Student: The target is a Roadblock/LAMTOR2 domain-containing protein from Candidatus Thorarchaeota, possibly just one domain of it, and the binder is a nanobody.

Target: MNSTIGNEWNQLYSNNSKIQAFAVTKDGAIVWQTDNWDLVEDVSTIMKVLKDDKSKVSVGGVKYKKISSSTDSYVATADDNKGHLLIVKIDEAAWAIAFAAPHAVPELSIIDVMKAAIQLINHV

Starting nanobody: QVQLQESGGGLVQAGGSLRLSCAASRSLSSFLFLNWYRQPPGMQRELVATIFRDGALAYADSVKGRFTISRDRARNTVYLQMNSLKPEDTGVYYCNAFESIGRTPFRDEYWGQGTQVTVSS

Modelled complex:
Amino acid sequence: MNSTIGNEWNQLYSNNSKIQAFAVTKDGAIVWQTDNWDLVEDVSTIMKVLKDDKSKVSVGGVKYKKISSSTDSYVATADDNKGHLLIVKIDEAAWAIAFAAPHAVPELSIIDVMKAAIQLINHV
Amino acid sequence: QVQLQESGGGLVQAGGSLRLSCAASRSLSSFLFLNWYRQPPGMQRELVATIFRDGALAYADSVKGRFTISRDRARNTVYLQMNSLKPEDTGVYYCNAFESIGRTPFRDEYWGQGTQVTVSS
Repeated sequence: MNSTIGNEWNQLYSNNSKIQAFAVTKDGAIVWQTDNWDLVEDVSTIMKVLKDDKSKVSVGGVKYKKISSSTDSYVATADDNKGHLLIVKIDEAAWAIAFAAPHAVPELSIIDVMKAAIQLINHV
Repeated sequence: QVQLQESGGGLVQAGGSLRLSCAASRSLSSFLFLNWYRQPPGMQRELVATIFRDGALAYADSVKGRFTISRDRARNTVYLQMNSLKPEDTGVYYCNAFESIGRTPFRDEYWGQGTQVTVSS
């Protein structure tokens, strides 16, 4: 259990309600996720996509195509513009994973995810 | 289909209080988020308060310390207690709820029709 992650999720949602799901990984495993997004069986695929910088990823049965990435981030949009996958590095061992609604602007929404990730450095 | 119905709006003088209610046609336990939004005159709708399924609460900075969101699961009702009201709190207040389906983060979102709050100076 990690109430710090839950508090940061609540704050993220209150600041940007277009962010509709959230999860955190530690050492390649899900350590926290919102009720509406079960990523346990997808996390190894997500970590490989990040390591290999793949242009496509399937998460929870939804296919996403990469828009942009960096060493610390990965942004993708679901097929049929059904939403956005926003992934941000927290620290050496941990990542934040977020889903944003279709009408969100991923370039703006990822800033809010980055703010949450900064608060979680050394707290995962 | 979920229905949400707000009530409790009205005209109140600055410094006064109102309690808004939102009756849901379904058990509150089925919702991940229960929100109050408001739309001030000529402005976009803005999030005011959230109660999460686990009971955590969140508020917009402009209402912290003055507004309290709560729920009564037995009555399937969410409340917004609004104290120390200001003219800036004037607007239409909407109840909003989100359900999730399956393993995807896609959500069924439900809105009430709104209740008018007018705060006179």

Where is the site?

Tutor: It spans the target's helical residues W9, N10, Y13 and S14, a loop from T34 to D38, and strand residues including Q20, V62, K82 and F99. Numbering is sequential along each chain, not by an antibody scheme. All structures and outcomes here are computed, not measured.

Student: Does S100R, in CDR3, make a better binder than the starting sequence?

Tutor: No, a poorer one is predicted. The small serine rests against target N36, and with arginine no reliable pose emerges. The long side chain may not fit beside that loop.

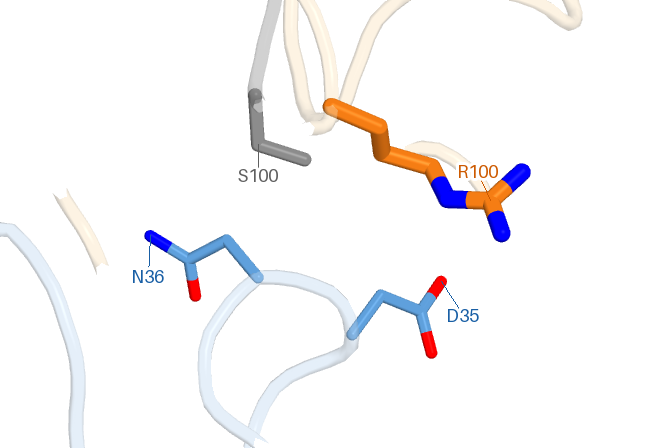
S100R near target D35 and N36, with the old side chain gray, the new one orange and target residues blue. Here and below, any dashes link polar atoms that lie close in one sampled model; the text goes by what most predictions agree on, which may be fewer bonds.

Student: How would you categorise T50Y with S100G?

Tutor: As affinity-reducing, in the model. Binder T50 touches target Y13 and S100 touches target N36, but the mutant has no dependable pose. Tyrosine may crowd Y13, or glycine may loosen CDR3; the effects can't be separated.

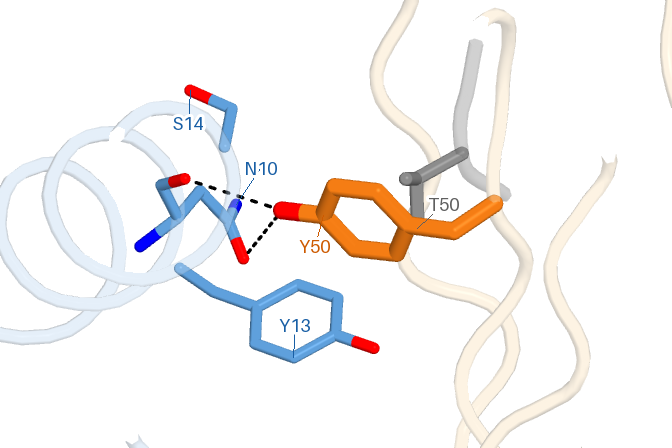
T50Y beside target N10, Y13 and S14.

Student: Is F52H with R107K deleterious to binding?

Tutor: Yes, it is predicted to be. Binder F52 lies against target N10 and Y13, and R107 against target Q20. Both mutations look conservative, yet the mutant cannot be placed with confidence, so the starting sequence remains the parent.

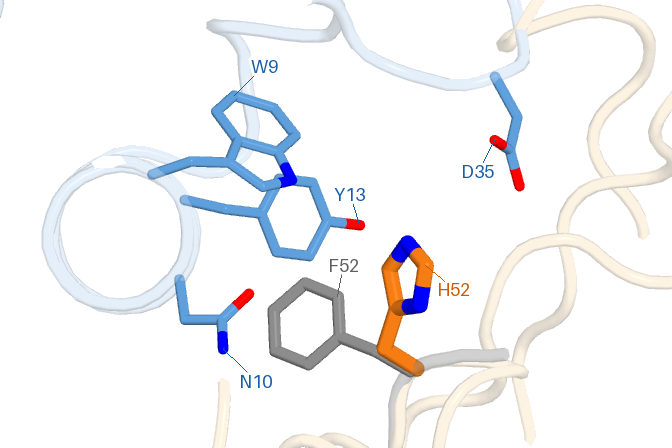
F52H laid onto the parent's pose, with target W9, N10, Y13 and D35.

Student: Does the L32Y mutant, in CDR1, retain less affinity?

Tutor: No, it is predicted to hold far more, and it becomes the parent sequence. Leucine touches target D35 and N36. Tyrosine keeps those contacts, reaches T34 and hydrogen-bonds to W9, while binder F33 gains target Q20. A longer side chain with a polar tip plausibly helps by bridging loop and helix.

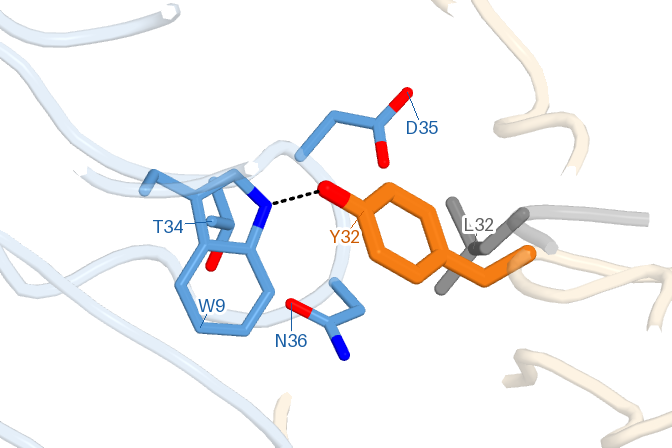
L32Y among target W9, T34, D35 and N36.

Student: Does F52N with R107T turn that into a better or a worse binder?

Tutor: A far worse one, by prediction. The F52 ring covers target W9, N10 and Y13, whereas asparagine offers only a hydrogen bond to N10. Position 107 has no lasting contact before or after. Binder D54 also comes near target D35, so lost packing and charge repulsion may both contribute.

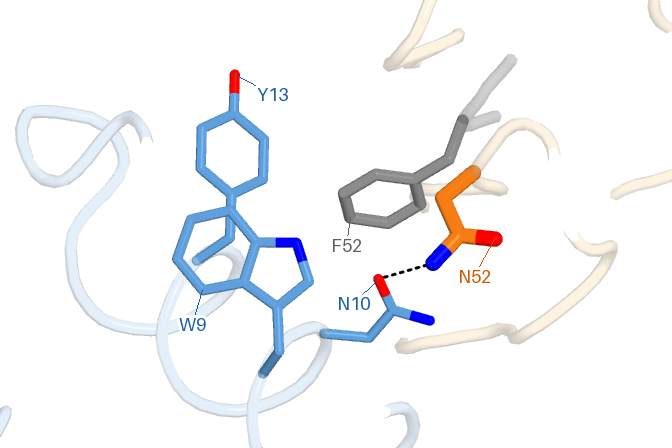
F52N facing target W9, N10 and Y13.

Student: Is F52N with L57A a better binder than the parent sequence?

Tutor: No, the prediction is much poorer. Again the ring's packing is traded for a hydrogen bond to target N10. Neither leucine nor alanine at 57 engages the target steadily, and binder Y37 loses its hydrogen bond to target S17.

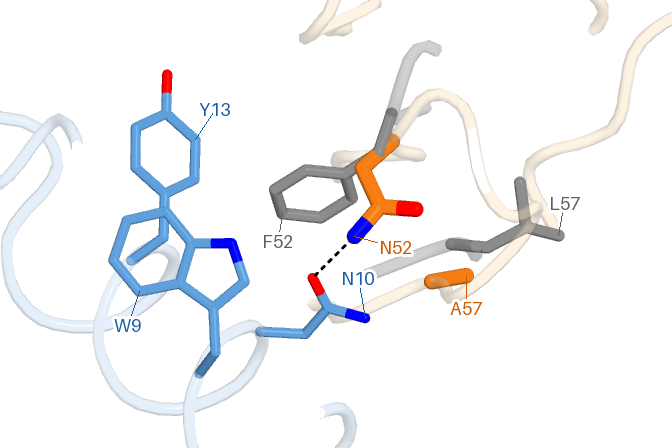
F52N and L57A, with target W9, N10 and Y13.

Student: Which category fits Y32V with F106Y?

Tutor: Affinity-enhancing, as modelled, so both mutations enter the parent sequence. Valine keeps only target N36 from the tyrosine's contacts. In CDR3, F106 sits against target F99 and P102, and Y106 adds Q20 and A101. That wider contact may offset the loss at 32, but neither mutation is tested alone.

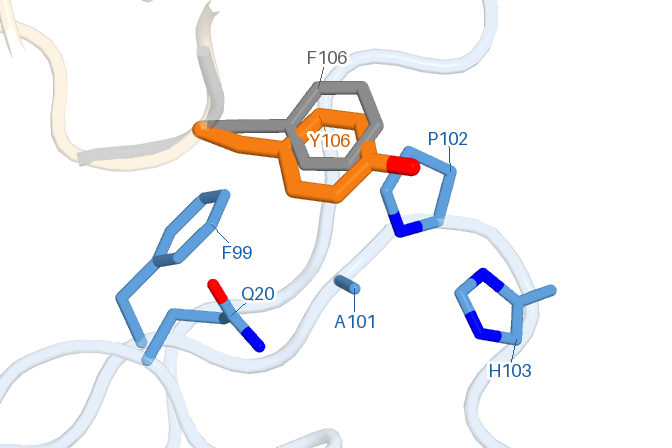
F106Y with target Q20, F99, A101, P102 and H103.

Student: Is F98E, in CDR3, harmful to binding?

Tutor: Yes, the model finds it deleterious. Binder F98 leans on target Q20, while glutamate only grazes Y13, and binder F33 loses Q20 too. In this pose the ring seems to support the packing around that glutamine.

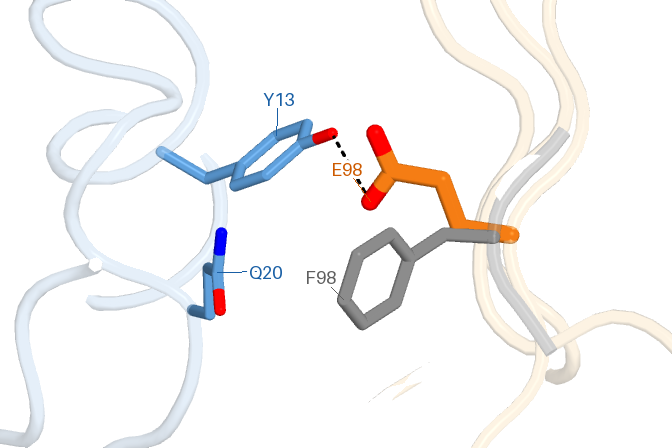
F98E near target Y13 and Q20.

Student: Does F98N retain less affinity than the parent sequence?

Tutor: Yes, less is expected. Asparagine scarcely reaches target Q20, and binder L47 comes away from target S14. Since an uncharged replacement also loses ground, the missing ring is a likelier explanation than charge alone.

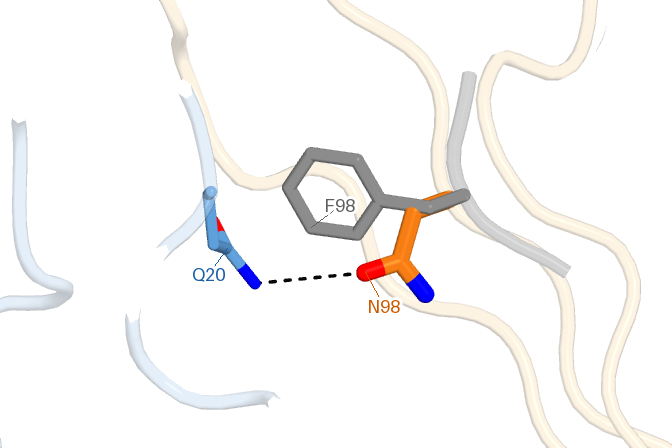
F98N beside target Q20.

Student: Do F52N, L57A and R107T together give a better or a worse binder?

Tutor: A much worse binder is predicted. N52 only brushes target N10, where phenylalanine covers W9, N10 and Y13. Positions 57 and 107 still have no steady partner, and binder D54 approaches the like charge of target D35. Nothing appears to replace the ring's packing.

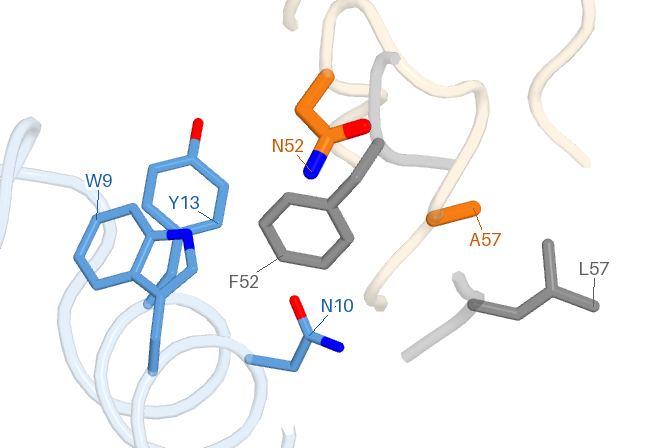
F52N and L57A opposite target W9, N10 and Y13.

Student: Is the mutant with F52N, L57A and F98E a better binder than the parent sequence?

Tutor: Yes, it is the better binder in the prediction, and becomes the parent sequence. The pose shifts. N52 gives up target W9, but hydrogen-bonds to N10 and packs against Y13. The backbone at 57, previously unengaged, bonds to target S14, while binder T50 bonds to target Y13 and D54 to target N10.

In exchange, position 98 loses target Q20, binder F33 leaves target W9, and binder N35 and Y37 lose their hydrogen bonds to target Y13 and S17. F98E alone and F52N with L57A are each predicted setbacks, so I infer that the combination lets CDR2 settle differently against the helix.

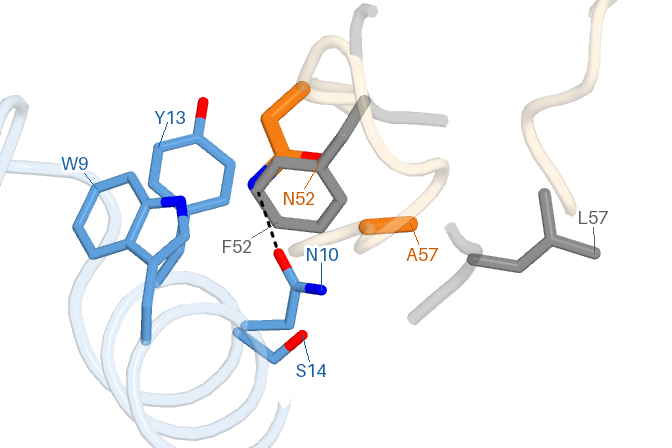
F52N and L57A with target W9, N10, Y13 and S14.

Student: How would you classify Y106R?

Tutor: As strongly affinity-reducing, by computation. In the shifted pose, Y106 packs against target V62, K82 and F99 and hydrogen-bonds to the K82 backbone. Arginine holds none of these, probably because a flexible positive side chain suits a greasy patch beside a lysine poorly. Binder R103 also abandons target D38 for salt bridges with E41 and D42.

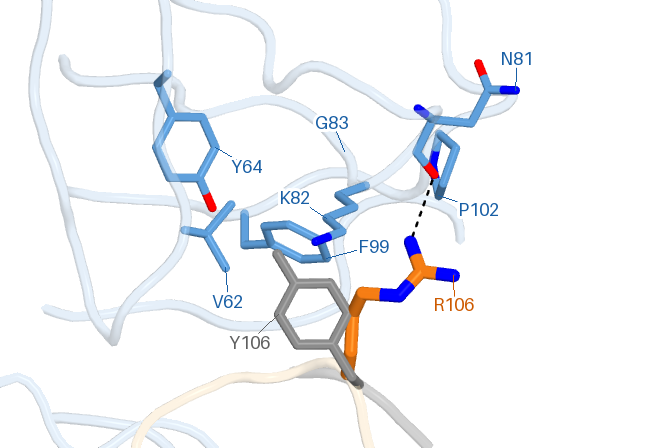
Y106R and nearby target residues, including V62, K82 and F99.

Student: Is N52Y with D54E deleterious?

Tutor: Yes, severely so in the prediction. Binder N52 and D54 both hydrogen-bond to target N10, and with the larger pair no credible pose appears. The close fit may leave no room for them, though either mutation could be responsible.

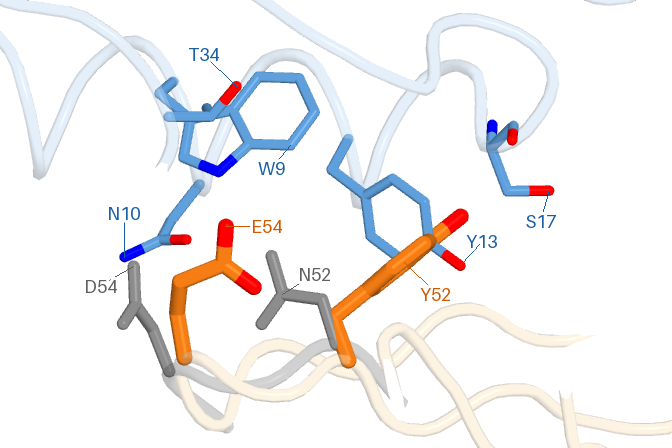
N52Y and D54E laid onto the parent's pose, near target W9, N10 and Y13.

Student: Does N52V retain less affinity?

Tutor: Yes, far less is predicted. Valine still touches target Y13, but its side chain cannot hydrogen-bond to N10. Binder D54 moves from target N10 to W9, and the A57 backbone loses target S14. This single mutation suggests that asparagine's amide organises the surrounding network in this pose.

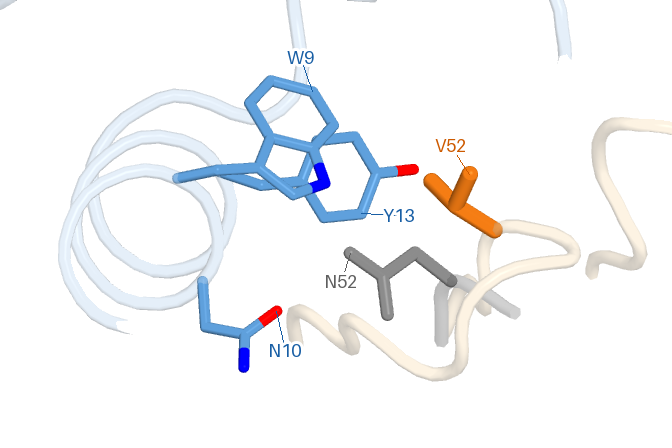
N52V against target W9, N10 and Y13.

Student: Do N52F, A57L and Y106F make it better or worse?

Tutor: Far worse, according to the model. F52 regains target W9, and the earlier hydrogen bonds from binder N35 and Y37 return. However, binder positions 50, 52, 54 and 57 lose their hydrogen bonds to the helix. F106 keeps the packing at 106 but drops the bond to target K82. Undoing the CDR2 network is the likelier cause.

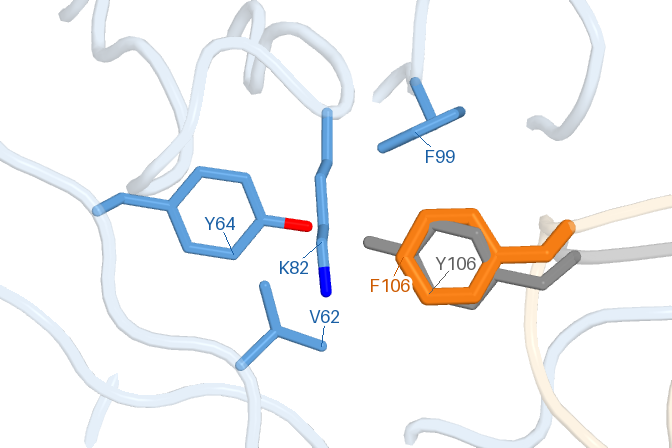
Y106F with target V62, Y64, K82 and F99.

Student: Is Y106F with R107T a better binder than the parent sequence?

Tutor: Yes, it is predicted to be better, and both mutations are kept. F106 packs against target V62, K82 and F99 without tyrosine's hydrogen bond to the K82 backbone. R107 hydrogen-bonds to target Q20, whereas threonine has no stable contact. Those bonds seem dispensable, but the contacts don't explain the gain.

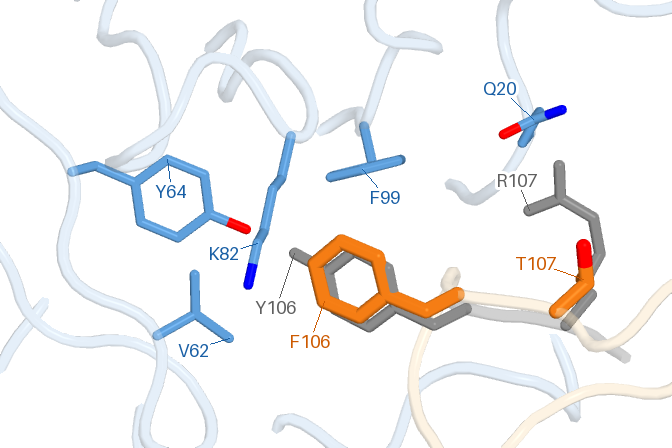
Y106F and R107T with target Q20, V62, Y64, K82 and F99.

Student: Which design is best overall?

Tutor: That last mutant, carrying L32V, F52N, L57A, F98E and R107T relative to the start. It is predicted to bind far better than the starting nanobody, with a confidently modelled interface.

Final sequence: QVQLQESGGGLVQAGGSLRLSCAASRSLSSFVFLNWYRQPPGMQRELVATINRDGAAAYADSVKGRFTISRDRARNTVYLQMNSLKPEDTGVYYCNAEESIGRTPFTDEYWGQGTQVTVSS

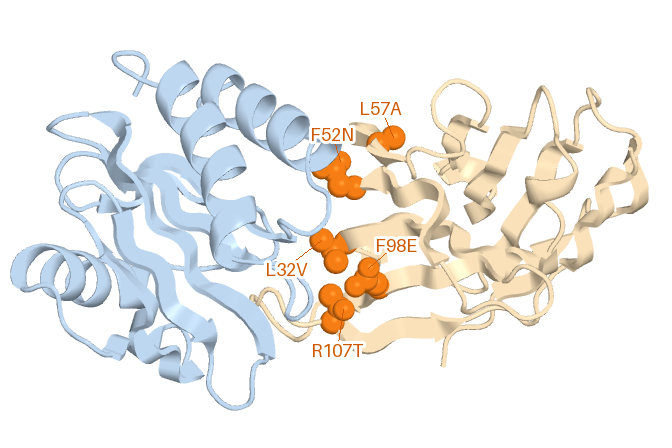
The final complex, with the target pale blue, the binder pale orange and side chains that differ from the start as orange spheres.

Student: So what does this target want from a binder?

Tutor: The predictions favor a compact, polar CDR2 against the helix: binder N52 and D54 bonding to target N10, T50 to target Y13, and the A57 backbone to target S14. That arrangement appears when N52, A57 and E98 come together; without it, phenylalanine is preferred at 52 and 98.

They also favor an aromatic ring at binder 106 against target V62, K82 and F99, with P105 on target W37 and F99. Binder R53 and R103 supply positive charges for target D35 and D38, while V32 touches target N36 and F33 packs against target Y13 and Q20, though most of these positions go unvaried.

The models argue against arginine at 100 or 106, against valine or larger replacements within the CDR2 network, and against judging a mutation apart from its neighbours.